# Fitting a nanobody to the Spo0A C-terminal domain

How can a binder cover greasy helical surfaces while accommodating the charged side chains around them? That is the problem posed by this target, a sporulation initiation factor Spo0A C-terminal domain-containing protein from Bacillota. Its site mixes nonpolar residues, which favor burial, with lysines and acids, which need water or a polar partner.

Target sequence: MDTAKAKKALKKLAKQKGISERAVRQEIEIAIQEAMKSPDPQAQAFWKSIPHKGEQPTPEEVITYIADMVKE

Starting nanobody (VHH): EVQLVESGGGLVQPGGSLRLSCAASGSATFPLVTAWYRQAPGKGRELVAGINLLDETNYADSVKGRFTISRDNAKNTLYLQMNSLRPEDTAVYYCAFGVGFRRGYFLAGYWGQGTLVTVSS

Here is the predicted structure of the unmutated complex.
């Protein structure tokens, strides 16, 4: 999974919102963690399908995966 | 809490134009994907247009070339510009903000209340 476009998008979003890239990453991490708590089986299947290196997907990995789905 | 408010719907003649807006507040200000859906009487809800954080877009075939999705991240607002409207575009239009979706369903996200668009002579 190539995450370079996601990293560029995070930089752009930070500039647009007037906050640091670290703050944008932290807000998105919180949103992902909350969404992963959903008991909905379809939501759980979605999260399990996301390729990731660690124990859970990073913001860049999620953004890249969702971007591919929108192109569909 | 998160609130999505659609506006801009109304009655318009065939060939006319409307611009829909969807303003987000609360924790919905960092969505990873945003989309417009519509539901015509007697039909299921269908995807109209979506846009991701990379500014990549997807449109239903029935609206390509006529509708344009866009967003303003500073204002937390999603837009749908609808041109060359036809009677078959008549529907309640919904915005959706979230972190992911499958075809036909928006996962772990938020929905607006809807705004009615009627295209009639």
């Amino acid at each position: 999974m190539d995450t370079a476009k996601a990293k560029k998008a995070l930089k752009k979003l930070a500039k647009q919102k007037g906050i640091s890239e670290r703050a944008v990453r932290q807000e998105i991490e919180i949103a992902i963690q909350e969404a992963m708590k959903s008991p909905d089986p379809q939501a759980q299947a979605f999260w399990k399908s996301i390729p990731h290196k660690g124990e859970q997907p990073t913001p860049e990995e999620v953004i890249t995966y969702i971007a591919d789905m929108v192109k569909e | 809490e998160v609130q999505l408010v659609e506006s801009g719907g109304g009655l318009v003649q065939p060939g006319g134009s409307l611009r829909l807006s969807c303003a987000a507040s609360g924790s919905a200000t960092f969505p990873l994907v945003t989309a417009w859906y519509r539901q015509a009487p007697g039909k299921g809800r269908e995807l109209v247009a979506g846009i991701n954080l990379l500014d990549e877009t997807n449109y239903a075939d029935s609206v390509k070339g006529r509708f344009t999705i866009s967003r303003d991240n500073a204002k937390n607002t999603l837009y749908l510009q609808m041109n060359s409207l036809r009677p078959e575009d008549t529907a309640v239009y919904y915005c959706a903000f979230g972190v992911g979706f499958r075809r036909g369903y928006f996962l772990a996200g938020y929905w607006g209340q809807g705004t009615l668009v009627t295209v009639s002579s």

All structures and binding effects here are computed, not measured. Numbering runs sequentially along each chain, without an antibody numbering scheme. Mutations are always in the binder, and each trial modifies the reference, the best design so far.

## 1. Ala28Ser/Glu56Asp

Ala28 in CDR1 has no steady contact, while Glu56 in CDR2 grazes the target's Ala67, Val70 and Lys71. With this pair, predicted binding stays put, and the reference stands.

Ser28 brushes the target's Glu27, and Asp56 rests against its Lys71. These small polar contacts apparently add little.

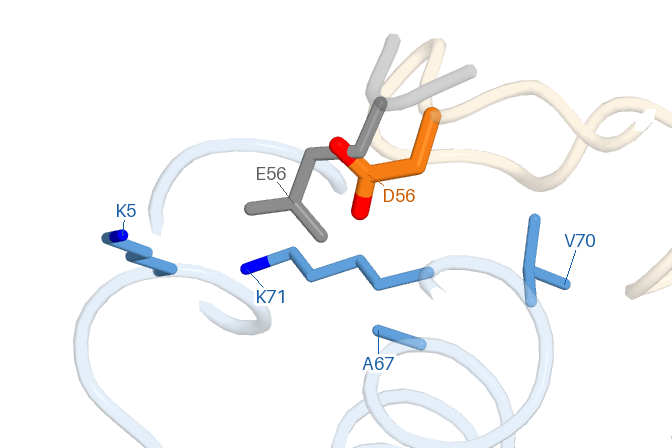
Glu56Asp near the target's Lys5, Ala67, Val70 and Lys71, with the old side chain gray, the new one orange and target residues blue. Throughout, dashed lines are the polar contacts of just the one model drawn; some don't hold up in repeat predictions, and the text doesn't count them.

## 2. Asp55Asn/Phe101Tyr/Ala108Phe

Asp55 in CDR2 forms a salt bridge with the target's Lys12. In CDR3, Phe101 lies against the target's Val70, and Ala108 has no steady partner. The mutations leave predicted binding essentially as is and are not kept.

Tyr101 retains the Val70 contact, while Asn55 and Phe108 hold nothing steadily. The salt bridge seems dispensable, perhaps because water competes for it.

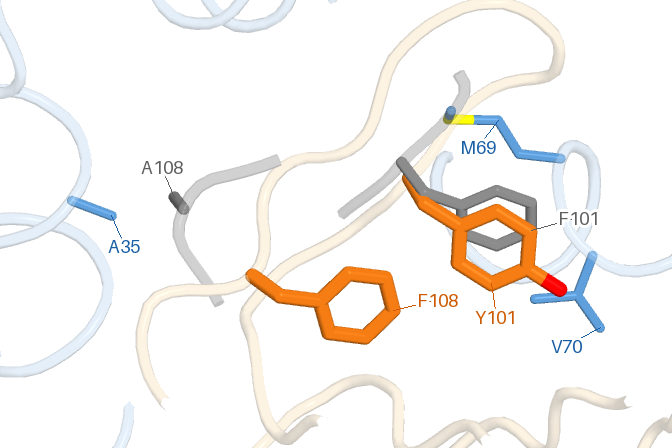
Phe101Tyr and Ala108Phe with the target's Ala35, Met69 and Val70.

## 3. Phe30Leu/Asn52Tyr

Phe30 in CDR1 nestles among the target's Lys17, Ile19, Val24, Glu27 and Ile28, and Asn52 in CDR2 meets its Ala67 and Val70. When both are replaced, the modelled complex is weaker, so the reference remains.

The variant has no reliable placement on the target. Leucine may fit poorly, or tyrosine may crowd the helix, but the effects cannot be separated.

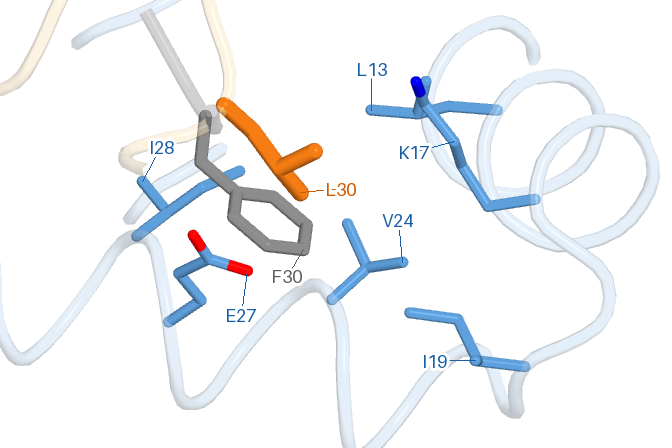
Phe30Leu with the target's Leu13, Lys17, Ile19, Val24, Glu27 and Ile28.

## 4. Leu32Val/Phe101Met

Leu32 in CDR1 touches the target's Val62 and Ile66, and Phe101 its Val70. The predicted outcome is no real change in binding, and neither mutation is adopted.

Val32 meets the target's Ile63 and Ile66, while Met101 only skims Phe46, Met69 and Val70. Both remain hydrophobic, which may explain the tolerance, although new contacts from the binder's Arg102 and Tyr105 could mask a cost.

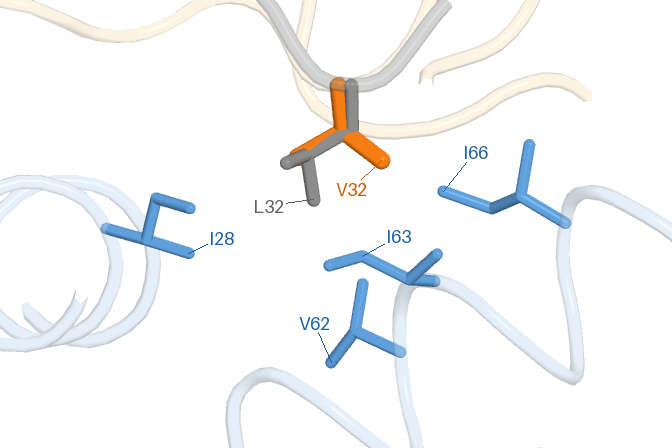
Leu32Val with the target's Ile28, Val62, Ile63 and Ile66.

## 5. Ala28Ser/Phe30Ile/Glu56Asp

The pair from trial 1 returns, alongside a mutation of Phe30, the ring in the target's patch around Val24 and Ile28. Predicted affinity rises, and this becomes the reference.

Ile30 contacts the target's Leu13, Lys17, Val24, Glu27 and Ile28. Ser28 hydrogen-bonds to Glu27, while Asp56 makes only glancing contact. Since the pair alone was neutral, Phe30Ile makes the difference in this background. Its compact, β-branched shape may fit the patch while letting the neighboring serine reach its partner.

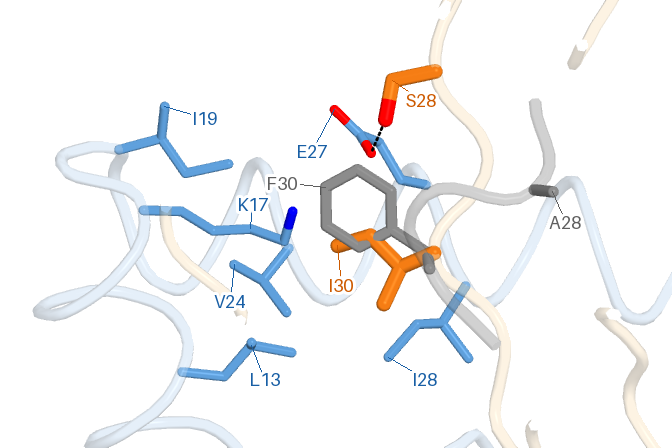
Phe30Ile and Ala28Ser with the target's Leu13, Lys17, Ile19, Val24, Glu27 and Ile28.

## 6. Ser28Gly

Ser28 hydrogen-bonds to the target's Glu27. With glycine here, computed binding stays about level, and serine is retained.

Gly28 bonds to the same glutamate through its backbone, which probably compensates for the missing hydroxyl.

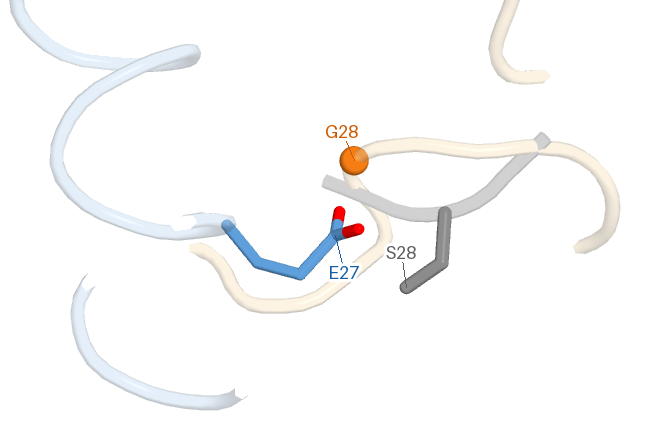
Ser28Gly beside the target's Glu27.

## 7. Leu32Arg

Leu32 now sits among the target's Ile28, Val62, Ile63 and Ile66. Arginine here greatly weakens predicted binding and is discarded.

No dependable bound arrangement emerges. The likely cause is the cost of burying a long, charged side chain among hydrocarbons that cannot replace its water.

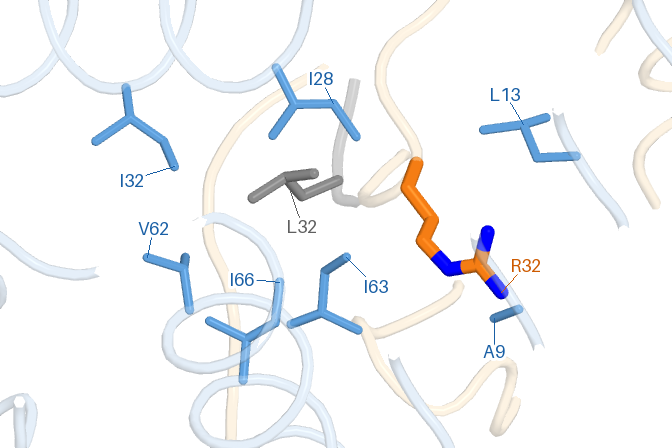
Leu32Arg, overlaid on the earlier design's pose, with the target's Ala9, Leu13, Ile28, Ile32, Val62, Ile63 and Ile66.

## 8. Ile30Phe/Arg103Gly

Ile30 occupies the target's patch around Val24, and Arg103 in CDR3 leans on its terminal Glu72. When these mutations are introduced, the predicted complex is weaker, and the reference holds.

Phe30 touches the same residues as isoleucine, whereas Gly103 loses its contact. The result agrees with the preference for isoleucine in trial 5, but removing the arginine could also contribute.

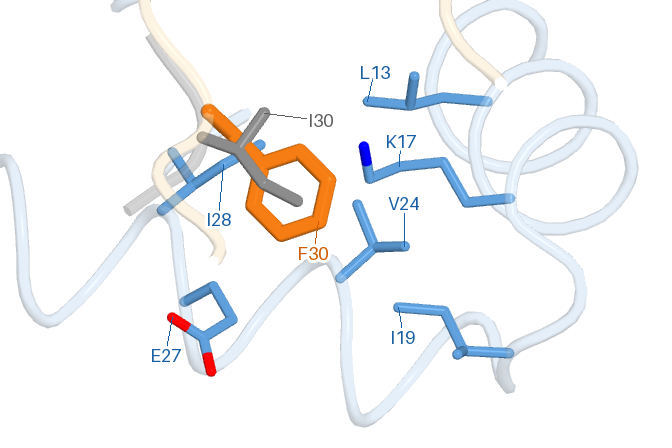
Ile30Phe with the target's Leu13, Lys17, Ile19, Val24, Glu27 and Ile28.

## 9. Asn52Thr/Phe101Tyr

Asn52 now only brushes the target's Ile66, Ala67 and Val70, while Phe101 rests on its Val70. The outcome is a predicted gain in binding, and both mutations carry forward.

Thr52 settles against the target's Ala67 and Val70, and Tyr101 spans Met69 and Val70. Threonine's methyl group plausibly suits this nonpolar face better than an amide. Tyr101 also appeared in neutral trial 2, but with different companions, so credit remains shared.

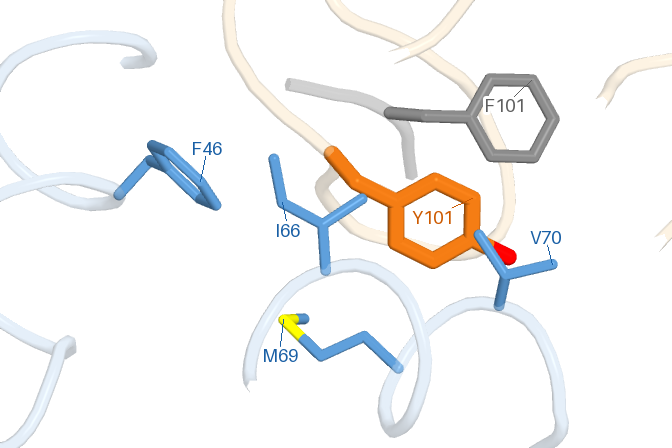
Phe101Tyr with the target's Phe46, Ile66, Met69 and Val70.

## 10. Thr29Phe/Tyr105Arg

Thr29 in CDR1 grazes the target's Lys17 and Glu27, while Tyr105 in CDR3 has no steady contact. Modelled affinity rises, giving a new reference.

Phe29 lies on the target's Ala31, and Arg105 lightly touches its Gln42. Alanine's small side chain may leave room for a ring to cover the helix, though neither mutation is tested alone.

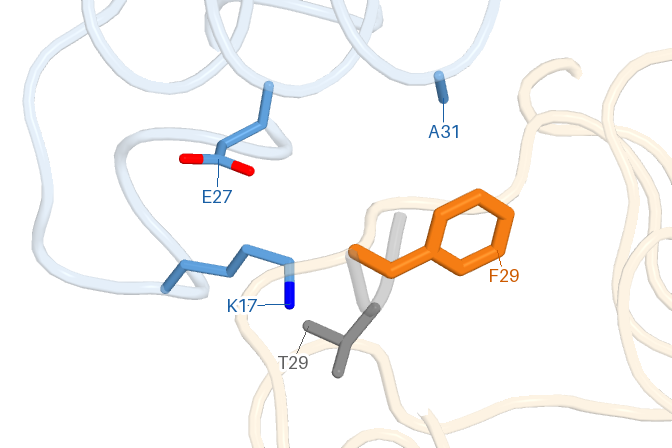
Thr29Phe with the target's Lys17, Glu27 and Ala31.

## 11. Phe106Leu

Phe106 in CDR3 makes no lasting contact with the target. With leucine, predicted binding goes up, and the mutation is kept.

Leu106 has no steady partner either, so direct contact cannot explain the gain. Elsewhere, the binder's Thr52 reaches the target's Ile66, and its Asn58 hydrogen-bonds to the backbone of the target's Val70. A shift in loop shape is one possible cause.

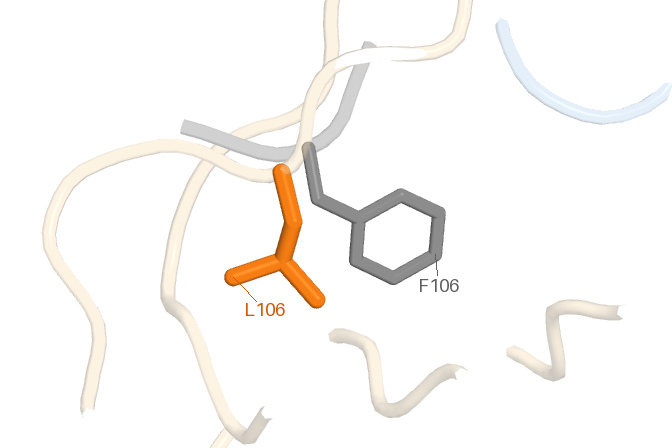
Phe106Leu, with no target residue near enough to draw.

## 12. Gly100Leu/Arg105Lys/Leu107Thr

In the reference's CDR3, Gly100 skims the target's Phe46 and Ile66, Arg105 now forms a salt bridge with its Asp40, and Leu107 covers its Gln42 and Phe46. The mutations sharply weaken predicted binding and are dropped.

Leu100 reaches the target's Ala43 and Phe46, but Lys105 and Thr107 hold no steady contacts, and the binder's Arg102 also lets go. Added bulk at position 100 may displace the loop, or the other substitutions may remove its supports. Preserving the positive charge does not preserve the salt bridge here.

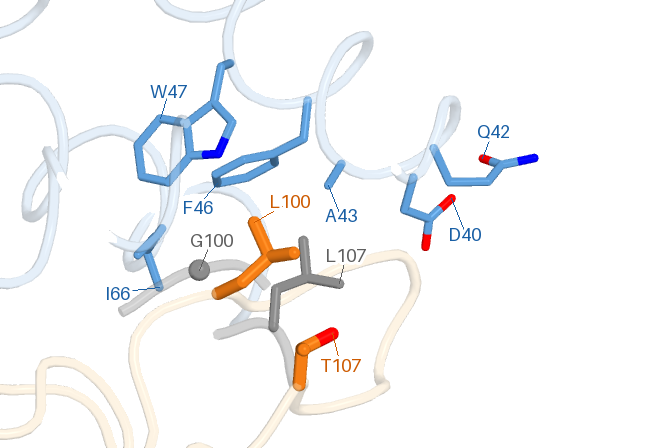
Leu107Thr and Gly100Leu with the target's Asp40, Gln42, Ala43, Phe46, Trp47 and Ile66.

## 13. Leu32Phe/Arg105Tyr

Leu32 fills the target's aliphatic cluster around Ile63 and Ile66, and Arg105 pairs with its Asp40. With both made aromatic, the modelled complex is much weaker, and the reference stays.

Phe32 keeps leucine's partners and adds the target's Ile32, but the binder's Val33 and Leu53 lose contacts, suggesting crowding. Tyr105 also gives up the salt bridge, so either mutation could be responsible.

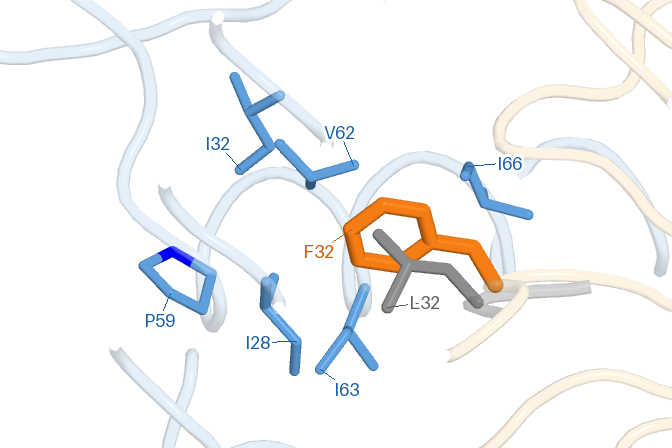
Leu32Phe with the target's Ile28, Ile32, Pro59, Val62, Ile63 and Ile66.

## 14. Ile30Tyr

Ile30 currently touches the target's Val24, Glu27 and Ile28. The outcome of tyrosine here is a predicted loss of binding, so isoleucine remains.

Tyr30 extends to the target's Leu13, Lys17 and Ile19 but leaves Val24, and the binder's Ser28 loses its hydrogen bond to Glu27. The ring probably shifts CDR1, showing how broader contact can accompany a poorer fit.

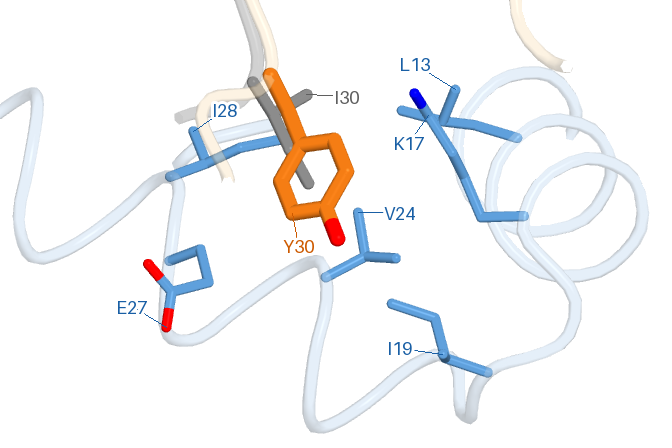
Ile30Tyr with the target's Leu13, Lys17, Ile19, Val24, Glu27 and Ile28.

## 15. Ser28Tyr/Arg102Phe

Ser28 bonds to the target's Glu27, while Arg102 in CDR3 lies along its Ala45 and Phe46. Computed affinity falls, and the pair is set aside.

Tyr28 touches Glu27 without the hydrogen bond. Phe102 meets the target's Gln42, Phe46 and Met69, while the binder's Leu107 loses Gln42. The missing bond or competition within CDR3 could account for the decline.

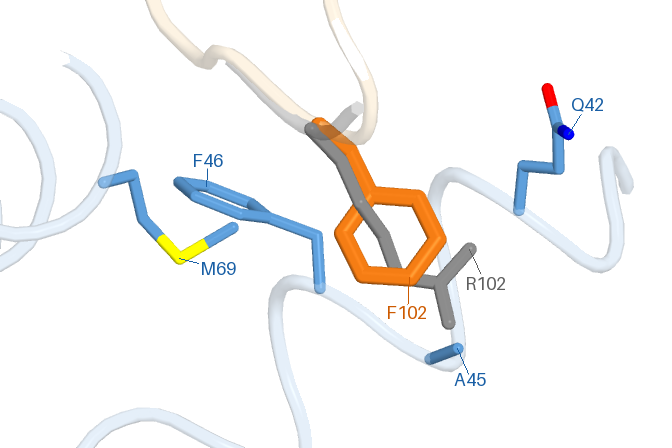
Arg102Phe with the target's Gln42, Ala45, Phe46 and Met69.

## 16. Ile30Leu/Asn58Pro/Arg102Ser

Ile30 sits by the target's Val24, Asn58 in CDR2 bonds to its Val70 backbone, and Arg102 covers its Ala45 and Phe46. Predicted binding goes down, leaving the reference unchanged.

Leu30 keeps isoleucine's partners and adds the target's Lys17. Pro58 still touches Val70 but cannot donate a hydrogen bond, and Ser102 trades its packing for a backbone bond to the target's Gln42. Any of these changes might contribute.

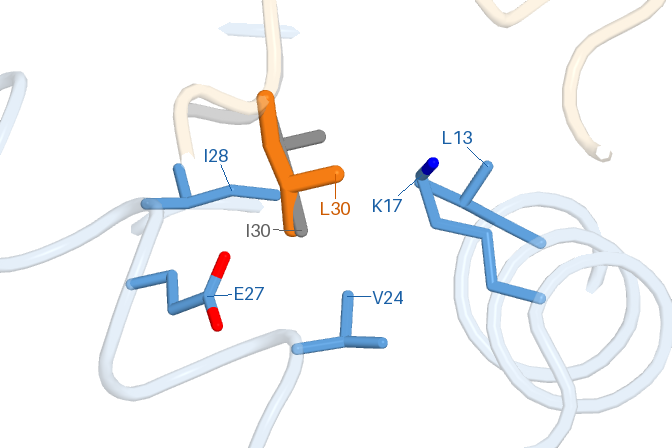
Ile30Leu with the target's Leu13, Lys17, Val24, Glu27 and Ile28.

## 17. Leu53Ile

Leu53 in CDR2 bridges the target's Leu13 and Ile63. Isoleucine leaves expected binding much as is, so leucine stays.

Ile53 touches the same residues, suggesting that this spot accepts either branching pattern.

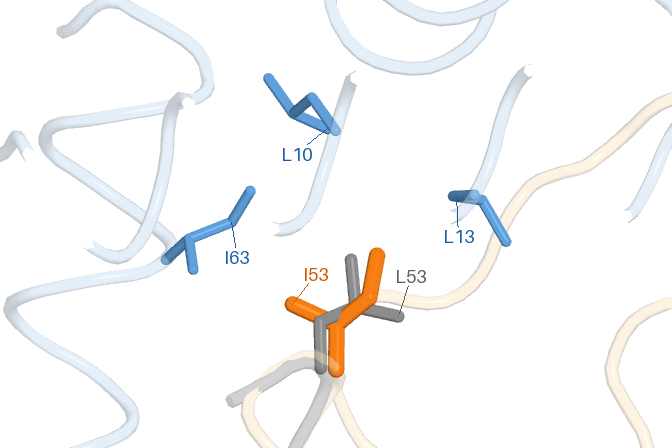
Leu53Ile with the target's Leu10, Leu13 and Ile63.

## 18. Thr52Met/Ala108Val

Thr52 rests on the target's Ile66 and Val70, and Ala108 now touches its Ala35. When both are enlarged, the predicted complex is far weaker, and the mutations are rejected.

Each keeps its partners, but the binder loses the salt bridge from Asp56 to the target's Lys71, the bond from Asn58 to Val70, and Tyr101's contact with Met69. Methionine may push that helix away, consistent with the decline involving tyrosine in trial 3, though Val108 cannot be excluded.

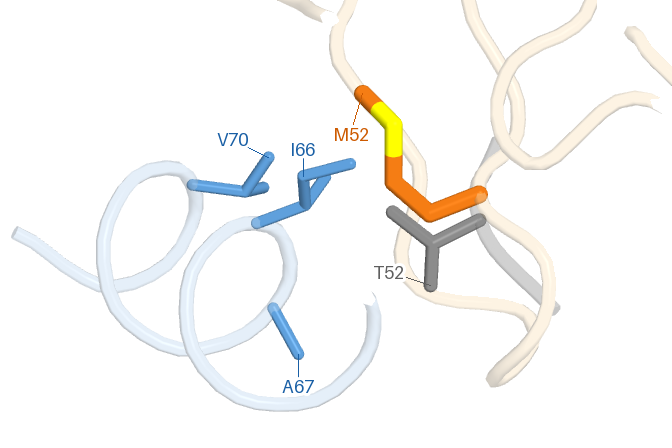
Thr52Met with the target's Ile66, Ala67 and Val70.

## What this target wants from a binder

The best design is the reference from trial 11, carrying Ala28Ser/Thr29Phe/Phe30Ile/Asn52Thr/Glu56Asp/Phe101Tyr/Tyr105Arg/Phe106Leu. It is predicted to bind far better than the start, with a confidently modelled interface.

Final sequence: EVQLVESGGGLVQPGGSLRLSCAASGSSFIPLVTAWYRQAPGKGRELVAGITLLDDTNYADSVKGRFTISRDNAKNTLYLQMNSLRPEDTAVYYCAFGVGYRRGRLLAGYWGQGTLVTVSS

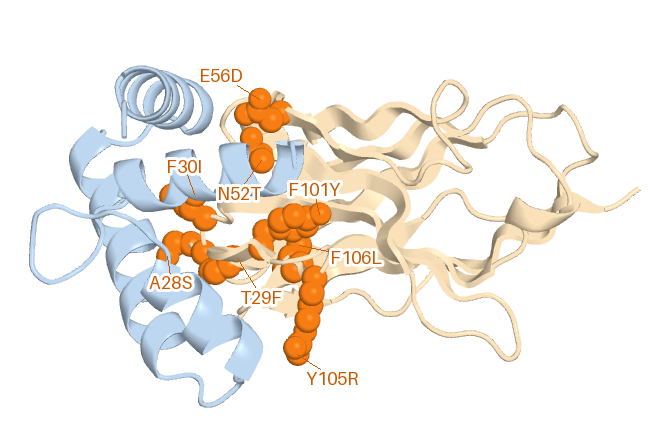
The final complex, with the target pale blue, the binder pale orange and side chains that differ from the start as orange spheres.

The predictions favor a core of moderately sized aliphatic side chains: isoleucine at binder position 30, leucine or perhaps valine at 32, and leucine or isoleucine at 53. These cover the target's Leu13, Val24, Ile28, Val62, Ile63 and Ile66, alongside the binder's Val33 and Leu54. Compact Thr52 accompanies them, with rings at 29 and 101 covering the target's Ala31, Met69 and Val70. In CDR3, the favored design has Arg102 and Leu107 against the target's Phe46, and leucine at 106 for reasons that remain unclear.

Around that core, the models favor polar partners: serine or glycine at 28 for the target's Glu27, Asp56 for its Lys71, Asn58 for its Val70 backbone and Arg105 for its Asp40. The binder's framework residues Asn73 and Asn76, never varied, bond to the target's Gln16 and Lys17.

The clearest things to avoid are arginine at 32 and aromatic rings at 30. Combined mutations also argue, less directly, against bulk at 32, 52 and 100, and against giving up the hydrogen bonds and salt bridges that border the core in the best design.